# Minibinder substitutions at the surface of a Pseudomonas plasmid stabilization protein

The target was a plasmid stabilization system protein from Pseudomonas, possibly a single domain of it. Its binding site was largely helical, with a short stretch of strand, and mixed many acidic side chains with a few hydrophobic ones.

Target sequence: MTRTVFTHAAIRSIDMQELHLANKVGHQAASKYFGELEDKVENRLNDHPESGQLCLQAAELGAIQYRELNYNPYRVIYSHDAASDTAVVHLVLNQAQNVRDWLVHYCLIKDLD

Starting minibinder, 92 residues: GLSGPGRKRLADKIAYLQTRLRHFVELIELFTEQLRNGQGDPLNGKQFVLARHERLEAKARRLGVEAEVREEMDAVRAAARVFLAVVEAVTQ

In silico complex, binder last:
Amino acid sequence: MTRTVFTHAAIRSIDMQELHLANKVGHQAASKYFGELEDKVENRLNDHPESGQLCLQAAELGAIQYRELNYNPYRVIYSHDAASDTAVVHLVLNQAQNVRDWLVHYCLIKDLD
Amino acid sequence: GLSGPGRKRLADKIAYLQTRLRHFVELIELFTEQLRNGQGDPLNGKQFVLARHERLEAKARRLGVEAEVREEMDAVRAAARVFLAVVEAVTQ
């Protein structure tokens, strides 16, 4: 069974998405939504770590290790390390956000974790 | 009981919950410091902290792992108590 881990950057991004959603639906509903999202992501990647589609925006930049899960309107960017059998969640973005900008800032600059 | 893979899955869920609780303490402390510096929104922060705390406690209860995360949960309660006292002070 694949282990799923969330990076510090992923946790920060989830917190920011929850705060943003709470402005629309209130903190109780936002907290419930993201609690359920985290559970879904963990369970999906535990069982099916390669089921996410290739993150095409990352691939255009030469980073072919990244995959996405889609939980509209959210995109969950992760990678699967086959050697350690670990799925690493790197970021949760709203679908309106540009993954390319995140990849330039966080992955290429190496300020994650 | 749980099978071998089920035990590893529960252990991973415990580890993640502990990580979330520790990060939550850090976030509460950040909000507290922001309020002390006249920054942030005290009522919005209060609602966030209370909702998140309730969710994490409910998750620990649902998984039956309250004992395994007691130290981390106690740290959250302590940080939340300080934070709520600061919210009260700045909204008087």

All structures and binding outcomes were computed rather than measured, and may be mistaken. Each mutant was made from, and compared with, the reference: the best design up to that point, initially the starting minibinder. Substitutions always refer to the binder.

## The target's acidic edge

The R62M substitution removed an arginine on binder helix 2 that formed a salt bridge with target Asp39. With it applied, predicted binding was maintained, and the reference was kept. Met62 made no lasting target contact, and binder Arg55 lost its bridge to target Glu38, suggesting that these pairings contributed little.

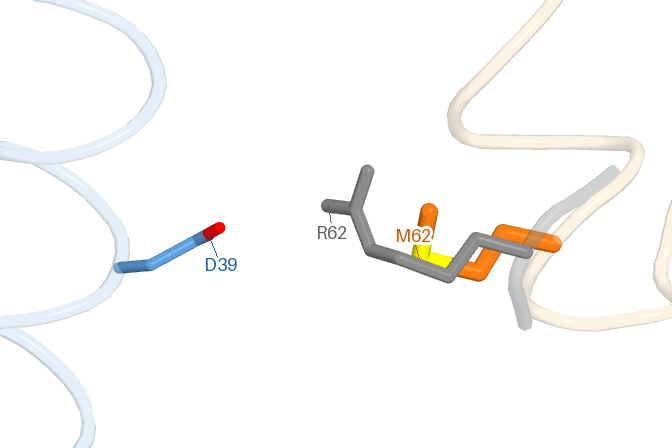
R62M near target Asp39, with the old side chain in gray, the new one in orange and target residues in blue. Here and below, any dashes link polar atoms that lie close in one sampled model; the discussion ignores those that don't recur across predictions.

On binder helix 1, K13L replaced a lysine that formed a salt bridge with target Glu42 and a hydrogen bond with Asn43. This mutant was a large predicted regression from the reference and was dropped. It could not be placed reliably on the target, plausibly because leucine offers neither charge nor side-chain hydrogen bonding.

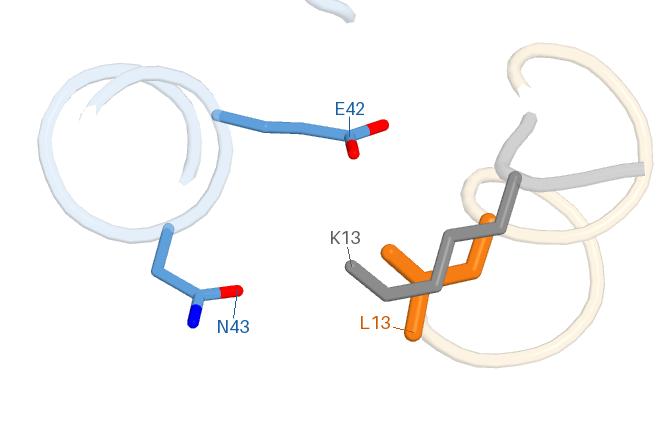
K13L beside target Glu42 and Asn43.

K13E changed the same lysine and came with R55F, at an arginine that paired with target Glu18, hydrogen-bonded to Ser31 and lay against Gly35. Their effect on predicted binding was strongly detrimental, and neither was retained. No dependable binding geometry emerged. Repulsion from target Glu42 and loss of the arginine's polar bonds were both possible causes.

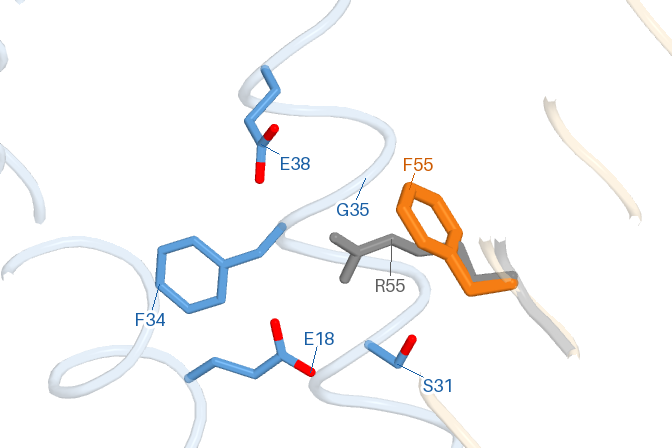
R55F, with the mutant laid onto the earlier design's pose, among target Glu18, Ser31, Phe34, Gly35 and Glu38.

## The surfaces around target Leu19 and Ile11

L27V shortened a leucine that grazed target Asp15, while F48V replaced a ring resting against target Glu18, Leu19 and His27. With both applied, modelled binding was greatly reduced, and the reference stood. Val27 still only grazed Asp15, and Val48 kept Leu19 and His27 but lost Glu18. A new hydrogen bond from binder His23 to target Asp15 apparently did not compensate, though the pair left each substitution's share unresolved.

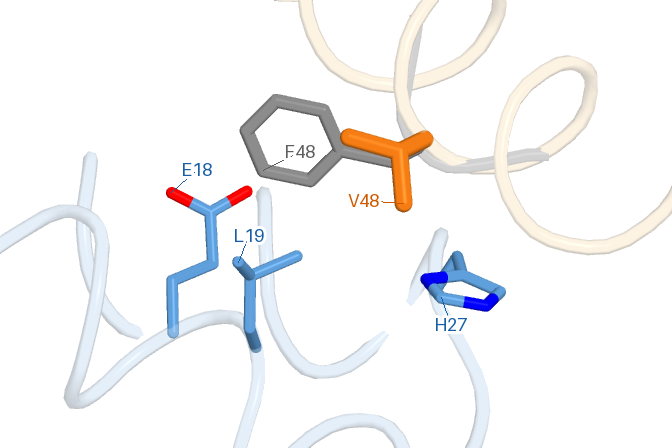
F48V facing target Glu18, Leu19 and His27.

R20F replaced a helix 1 arginine that touched target Ile11 and formed salt bridges with Asp15 and Glu38. The mutant was a predicted improvement and became the reference. Phe20 settled against target Phe6, Ile11 and Glu38. Binder Leu27 now met target Asp15 more fully, while binder Tyr16 lost its hydrogen bond to target Glu38. Covering the hydrophobic patch was probably worth more than salt bridges that must compete with water.

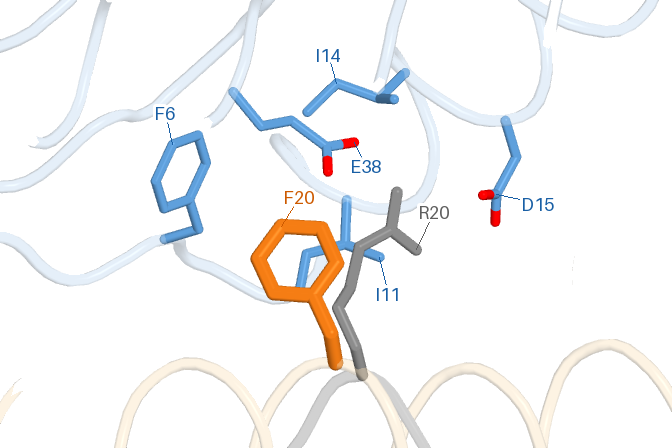
R20F among target Phe6, Ile11, Ile14, Asp15 and Glu38.

T19W enlarged the neighboring threonine, which scarcely reached target Phe6 and Ile11. Its computed effect on binding was detrimental, so Thr19 stayed. Trp19 lay across target Phe6, Thr7, His8 and Ile11, and binder Arg9 gained contact with target Asn46, but binder His23 no longer packed against target His8. The bulky ring may have disturbed the surrounding fit.

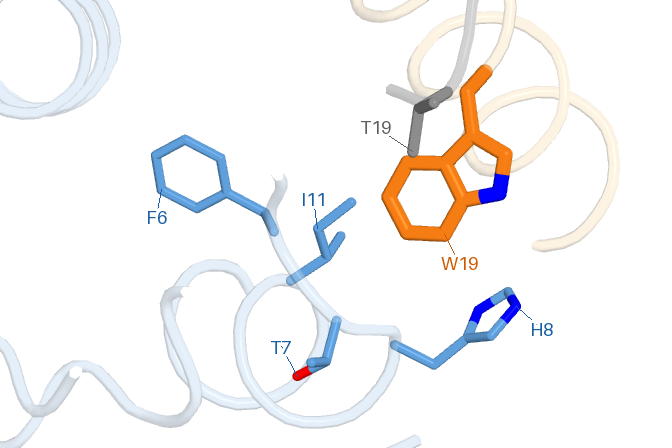
T19W beside target Phe6, Thr7, His8 and Ile11.

F48I put a branched side chain in place of the helix 2 ring that met target Glu18, Leu19 and His27. With it applied, predicted binding was sharply reduced, and the substitution was discarded. The mutant had no well-defined placement, perhaps because isoleucine could not reproduce the broad, flat face of phenylalanine.

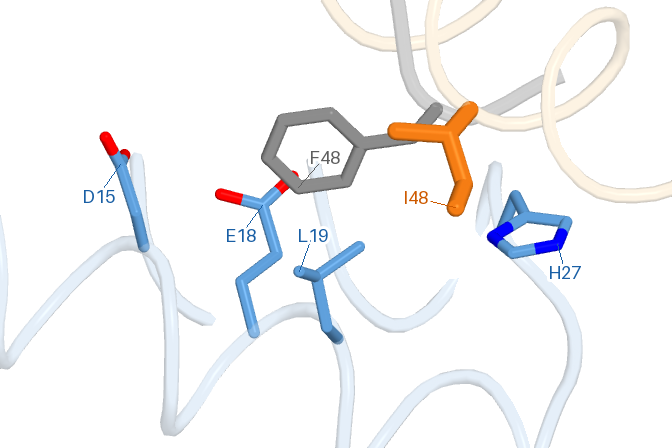
F48I near target Asp15, Glu18, Leu19 and His27.

L27H replaced the leucine now resting on target Asp15. This was a predicted regression from the reference and was not carried forward. The new histidine touched and hydrogen-bonded to Asp15, but binder Phe48 lost contact with target His27. That loss may have outweighed the added bond.

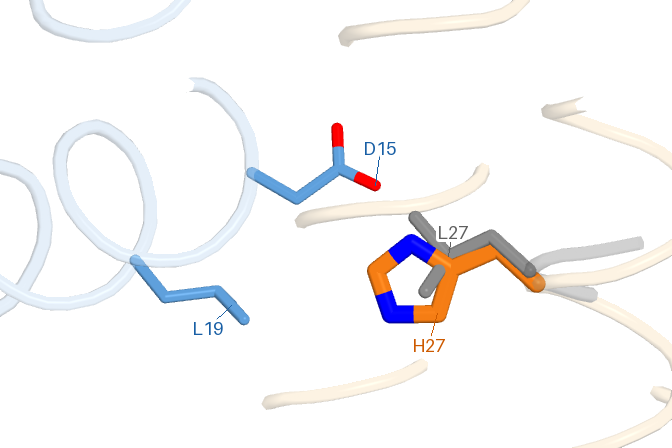
L27H beside target Asp15 and Leu19.

F48M exchanged the ring contacting target Glu18 and its neighbors Leu19 and His27 for a flexible chain. The effect on modelled binding was severely detrimental, and Phe48 was kept. No reliable complex was obtained, suggesting that hydrophobicity and reach alone were insufficient here.

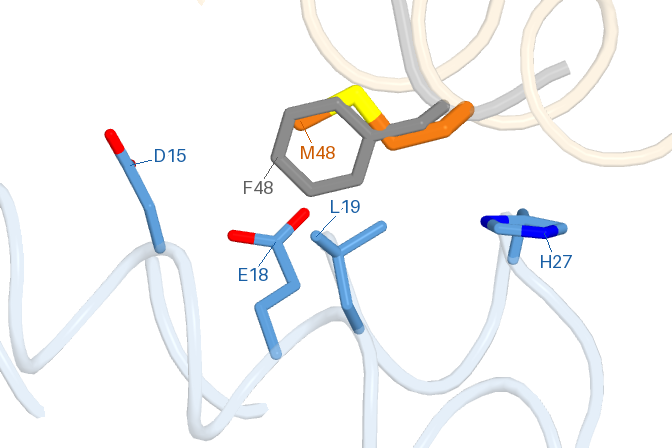
F48M with target Asp15, Glu18, Leu19 and His27.

F20W enlarged the ring lying on target Phe6, Ile11 and Glu38, and F31W enlarged one that just brushed target Leu19. With both applied, binding was predicted to be enhanced, and this mutant became the reference. Trp20 kept the earlier contacts and reached target Ile14, while Trp31 rested on Leu19. Binder Phe48 gained contact with target Asp15 as binder Leu27 lost it, and binder Lys59 gained a salt bridge to target Glu42. Fuller hydrophobic coverage was a likely reason, although neither tryptophan was tested alone.

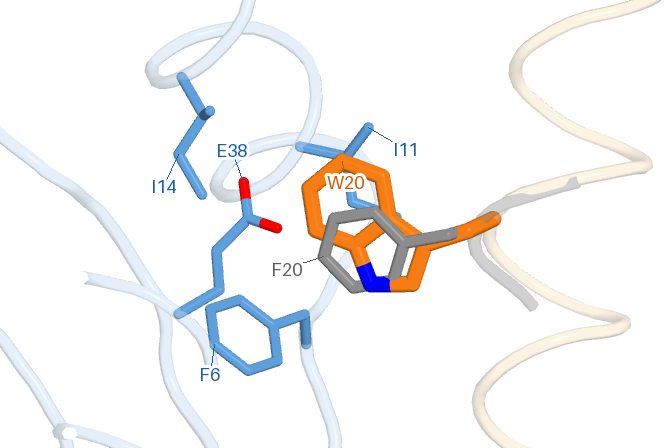
F20W among target Phe6, Ile11, Ile14 and Glu38.

Y16L replaced a helix 1 tyrosine that by then lay against target Phe6 and Glu42. The mutant was a computed improvement and was adopted as the reference. Leu16 touched the same residues, and binder Phe48 lost its contact with target Asp15, so the contacts did not explain the gain.

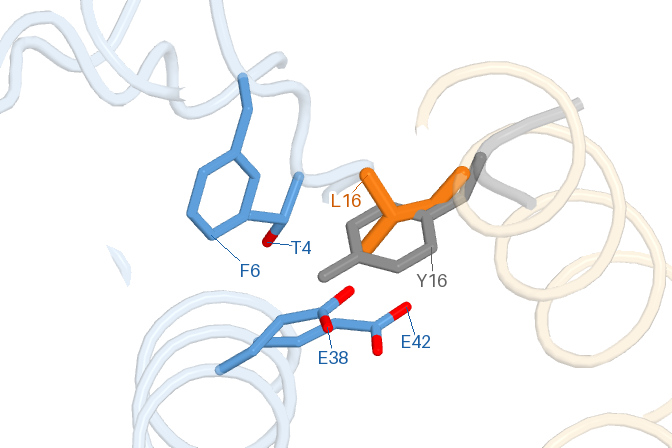
Y16L near target Thr4, Phe6, Glu38 and Glu42.

## The region of target His27, Asp15 and Glu18

Q47K altered a helix 2 glutamine that leaned on target His27. Its predicted effect on binding was neutral, leaving the reference unchanged. Lys47 made the same contact, which presumably either long side chain could supply.

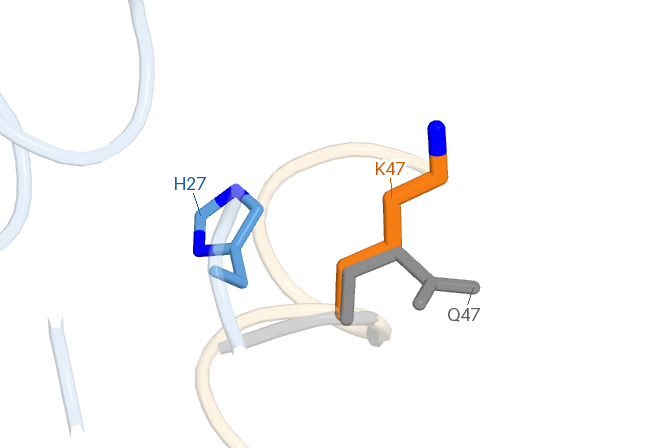
Q47K beside target His27.

F48L placed leucine where phenylalanine met target Glu18, Leu19 and His27. With it applied, binding was expected to be much weaker, and it was set aside. Leu48 retained Leu19 and His27 but not Glu18, and binder Ala51 lost its backbone hydrogen bond with target Ser31. Alongside the other substitutions at position 48, this pointed to a need for the ring's size and shape.

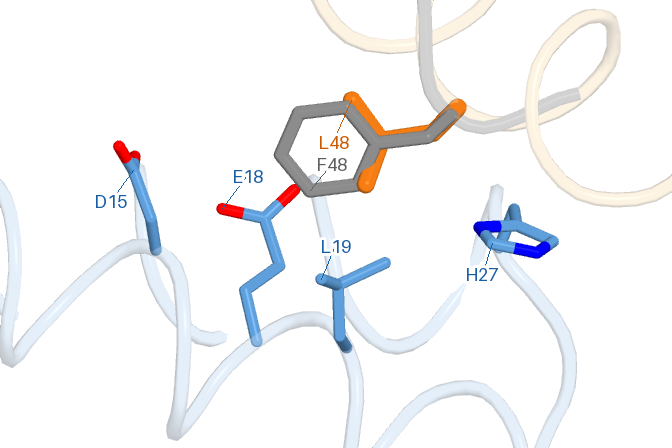
F48L facing target Asp15, Glu18, Leu19 and His27.

H23Y replaced a histidine that now touched target Ile11 and Arg12 and hydrogen-bonded to Asp15, while L27F replaced the leucine skimming Asp15. The pair showed no appreciable predicted change from the reference and was not kept. Tyr23 met target His8 and Ile11 and formed a backbone hydrogen bond with Arg12, and Phe27 covered target Arg12, Asp15 and Met16. Binder Glu26 also engaged target His8 and Arg12, and binder Phe48 reached Asp15. The added contacts may simply have offset what the histidine had provided.

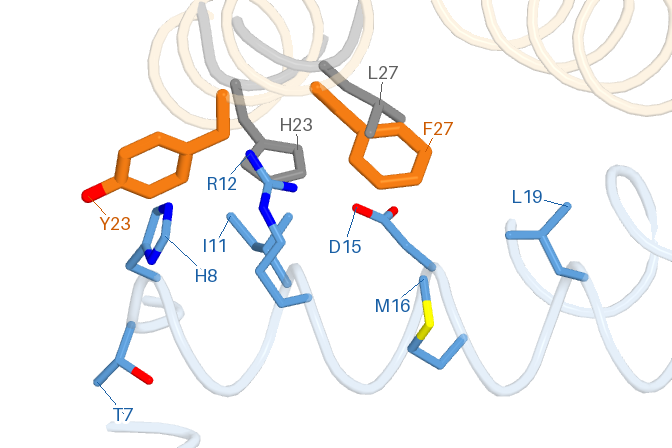
H23Y and L27F near target His8, Ile11, Arg12, Asp15 and Met16.

R52V removed an arginine bridging target Asp15 and Glu18, and R55K changed the one engaging target Glu18, Ser31 and Gly35. Their computed effect on binding was highly detrimental, so both arginines stayed. The mutant lacked a trustworthy placement. Valine cannot pair with acids and lysine has less hydrogen-bonding capacity than arginine, so either substitution could have contributed.

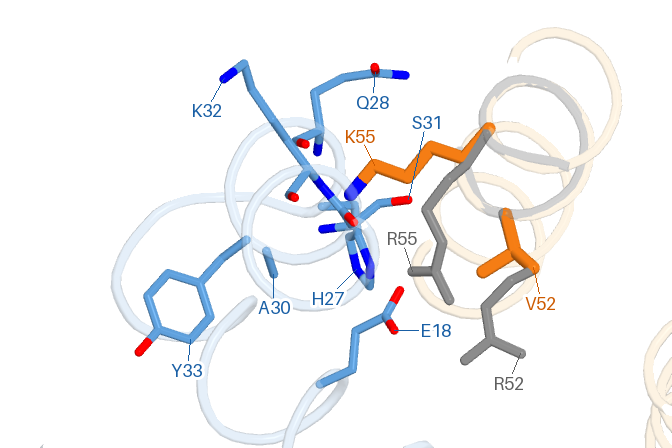
R52V and R55K, with the mutant laid onto the earlier design's pose, near target Glu18, His27, Gln28 and Ser31.

## The periphery and the target's N-terminus

D74E lengthened an aspartate on binder helix 3 that had no persistent target contact. With it applied, modelled binding was maintained, and the reference remained. Glu74 also stayed clear of the target, which probably explained the result.

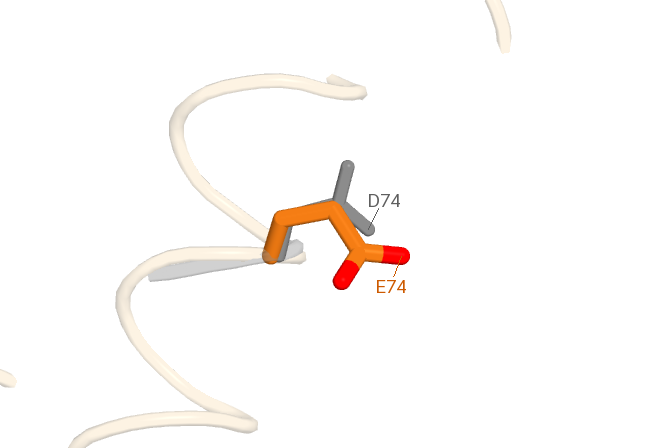
D74E, with no target residue close enough to be drawn.

D12N neutralized a helix 1 aspartate lying against target Arg3. The mutant was predicted to be level with the reference and was not adopted. Asn12 preserved the contact, although binder Lys8 lost its hydrogen bond to the backbone of target Met1. The negative charge appeared dispensable.

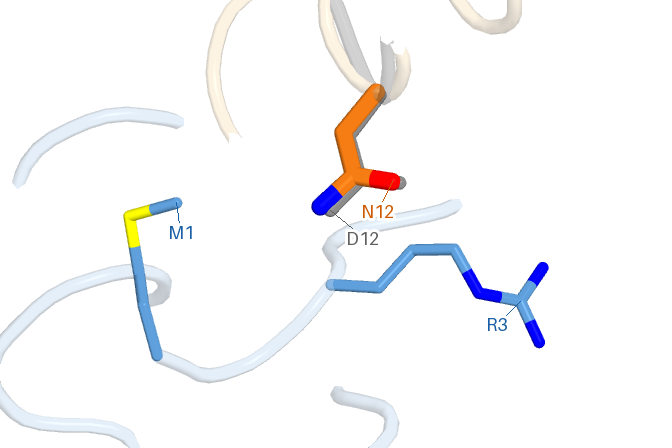
D12N beside target Met1 and Arg3.

K8V replaced the lysine that hydrogen-bonded to the backbone of target Met1. The effect on predicted binding was neutral, and Lys8 was retained. Val8 had no stable target contact, suggesting that a bond to this potentially mobile chain end was worth little.

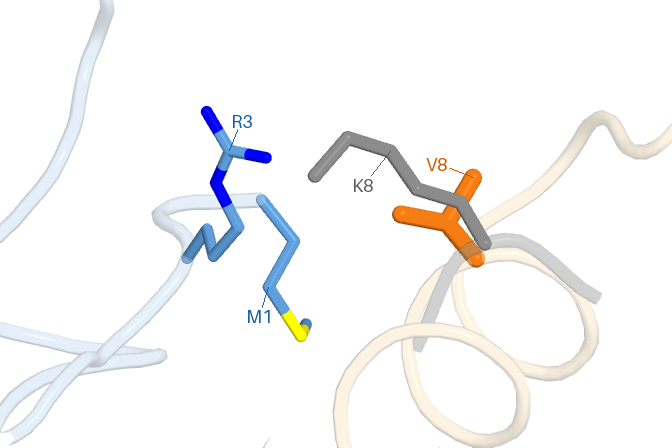
K8V near target Met1 and Arg3.

## The whole interface

The best design carried Y16L, R20W (by way of R20F) and F31W, and its predicted binding was far better than that of the starting minibinder.

Final sequence: GLSGPGRKRLADKIALLQTWLRHFVELIELWTEQLRNGQGDPLNGKQFVLARHERLEAKARRLGVEAEVREEMDAVRAAARVFLAVVEAVTQ

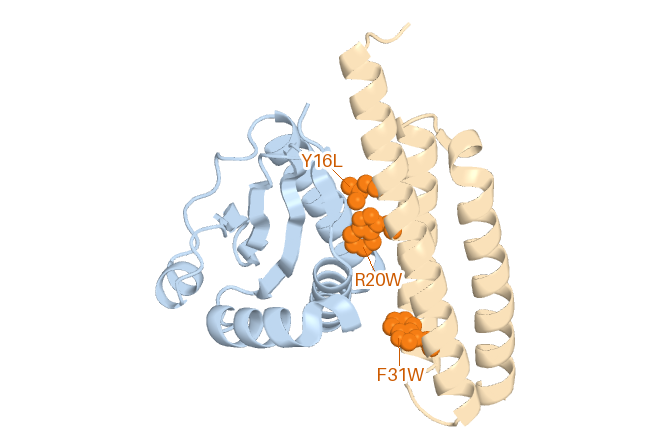
The final complex, with the target in pale blue, the binder in pale orange and side chains that differ from the start as orange spheres.

The predictions favored a binder that covered the target's hydrophobic patches and met the surrounding acids with positive charges. On helix 1, this meant a large aromatic residue at position 20 over target Phe6 and Ile11, and leucine rather than tyrosine at 16. Tryptophans at 20 and 31, reaching target Ile14 and Leu19, were favored as a pair. On helix 2, phenylalanine at 48, against target Glu18, Leu19 and His27, was strongly preferred.

The models also favored keeping binder Lys13 opposite target Glu42 and Asn43 and, on the evidence of combined substitutions only, binder Arg52 and Arg55 near target Asp15, Glu18 and Ser31. Binder positions 8, 12, 47, 62 and 74 tolerated the substitutions tried. The predictions argued against aliphatic side chains at 48, loss of the positive charge at 13, and tryptophan at 19 or histidine at 27, even though those last residues made new contacts.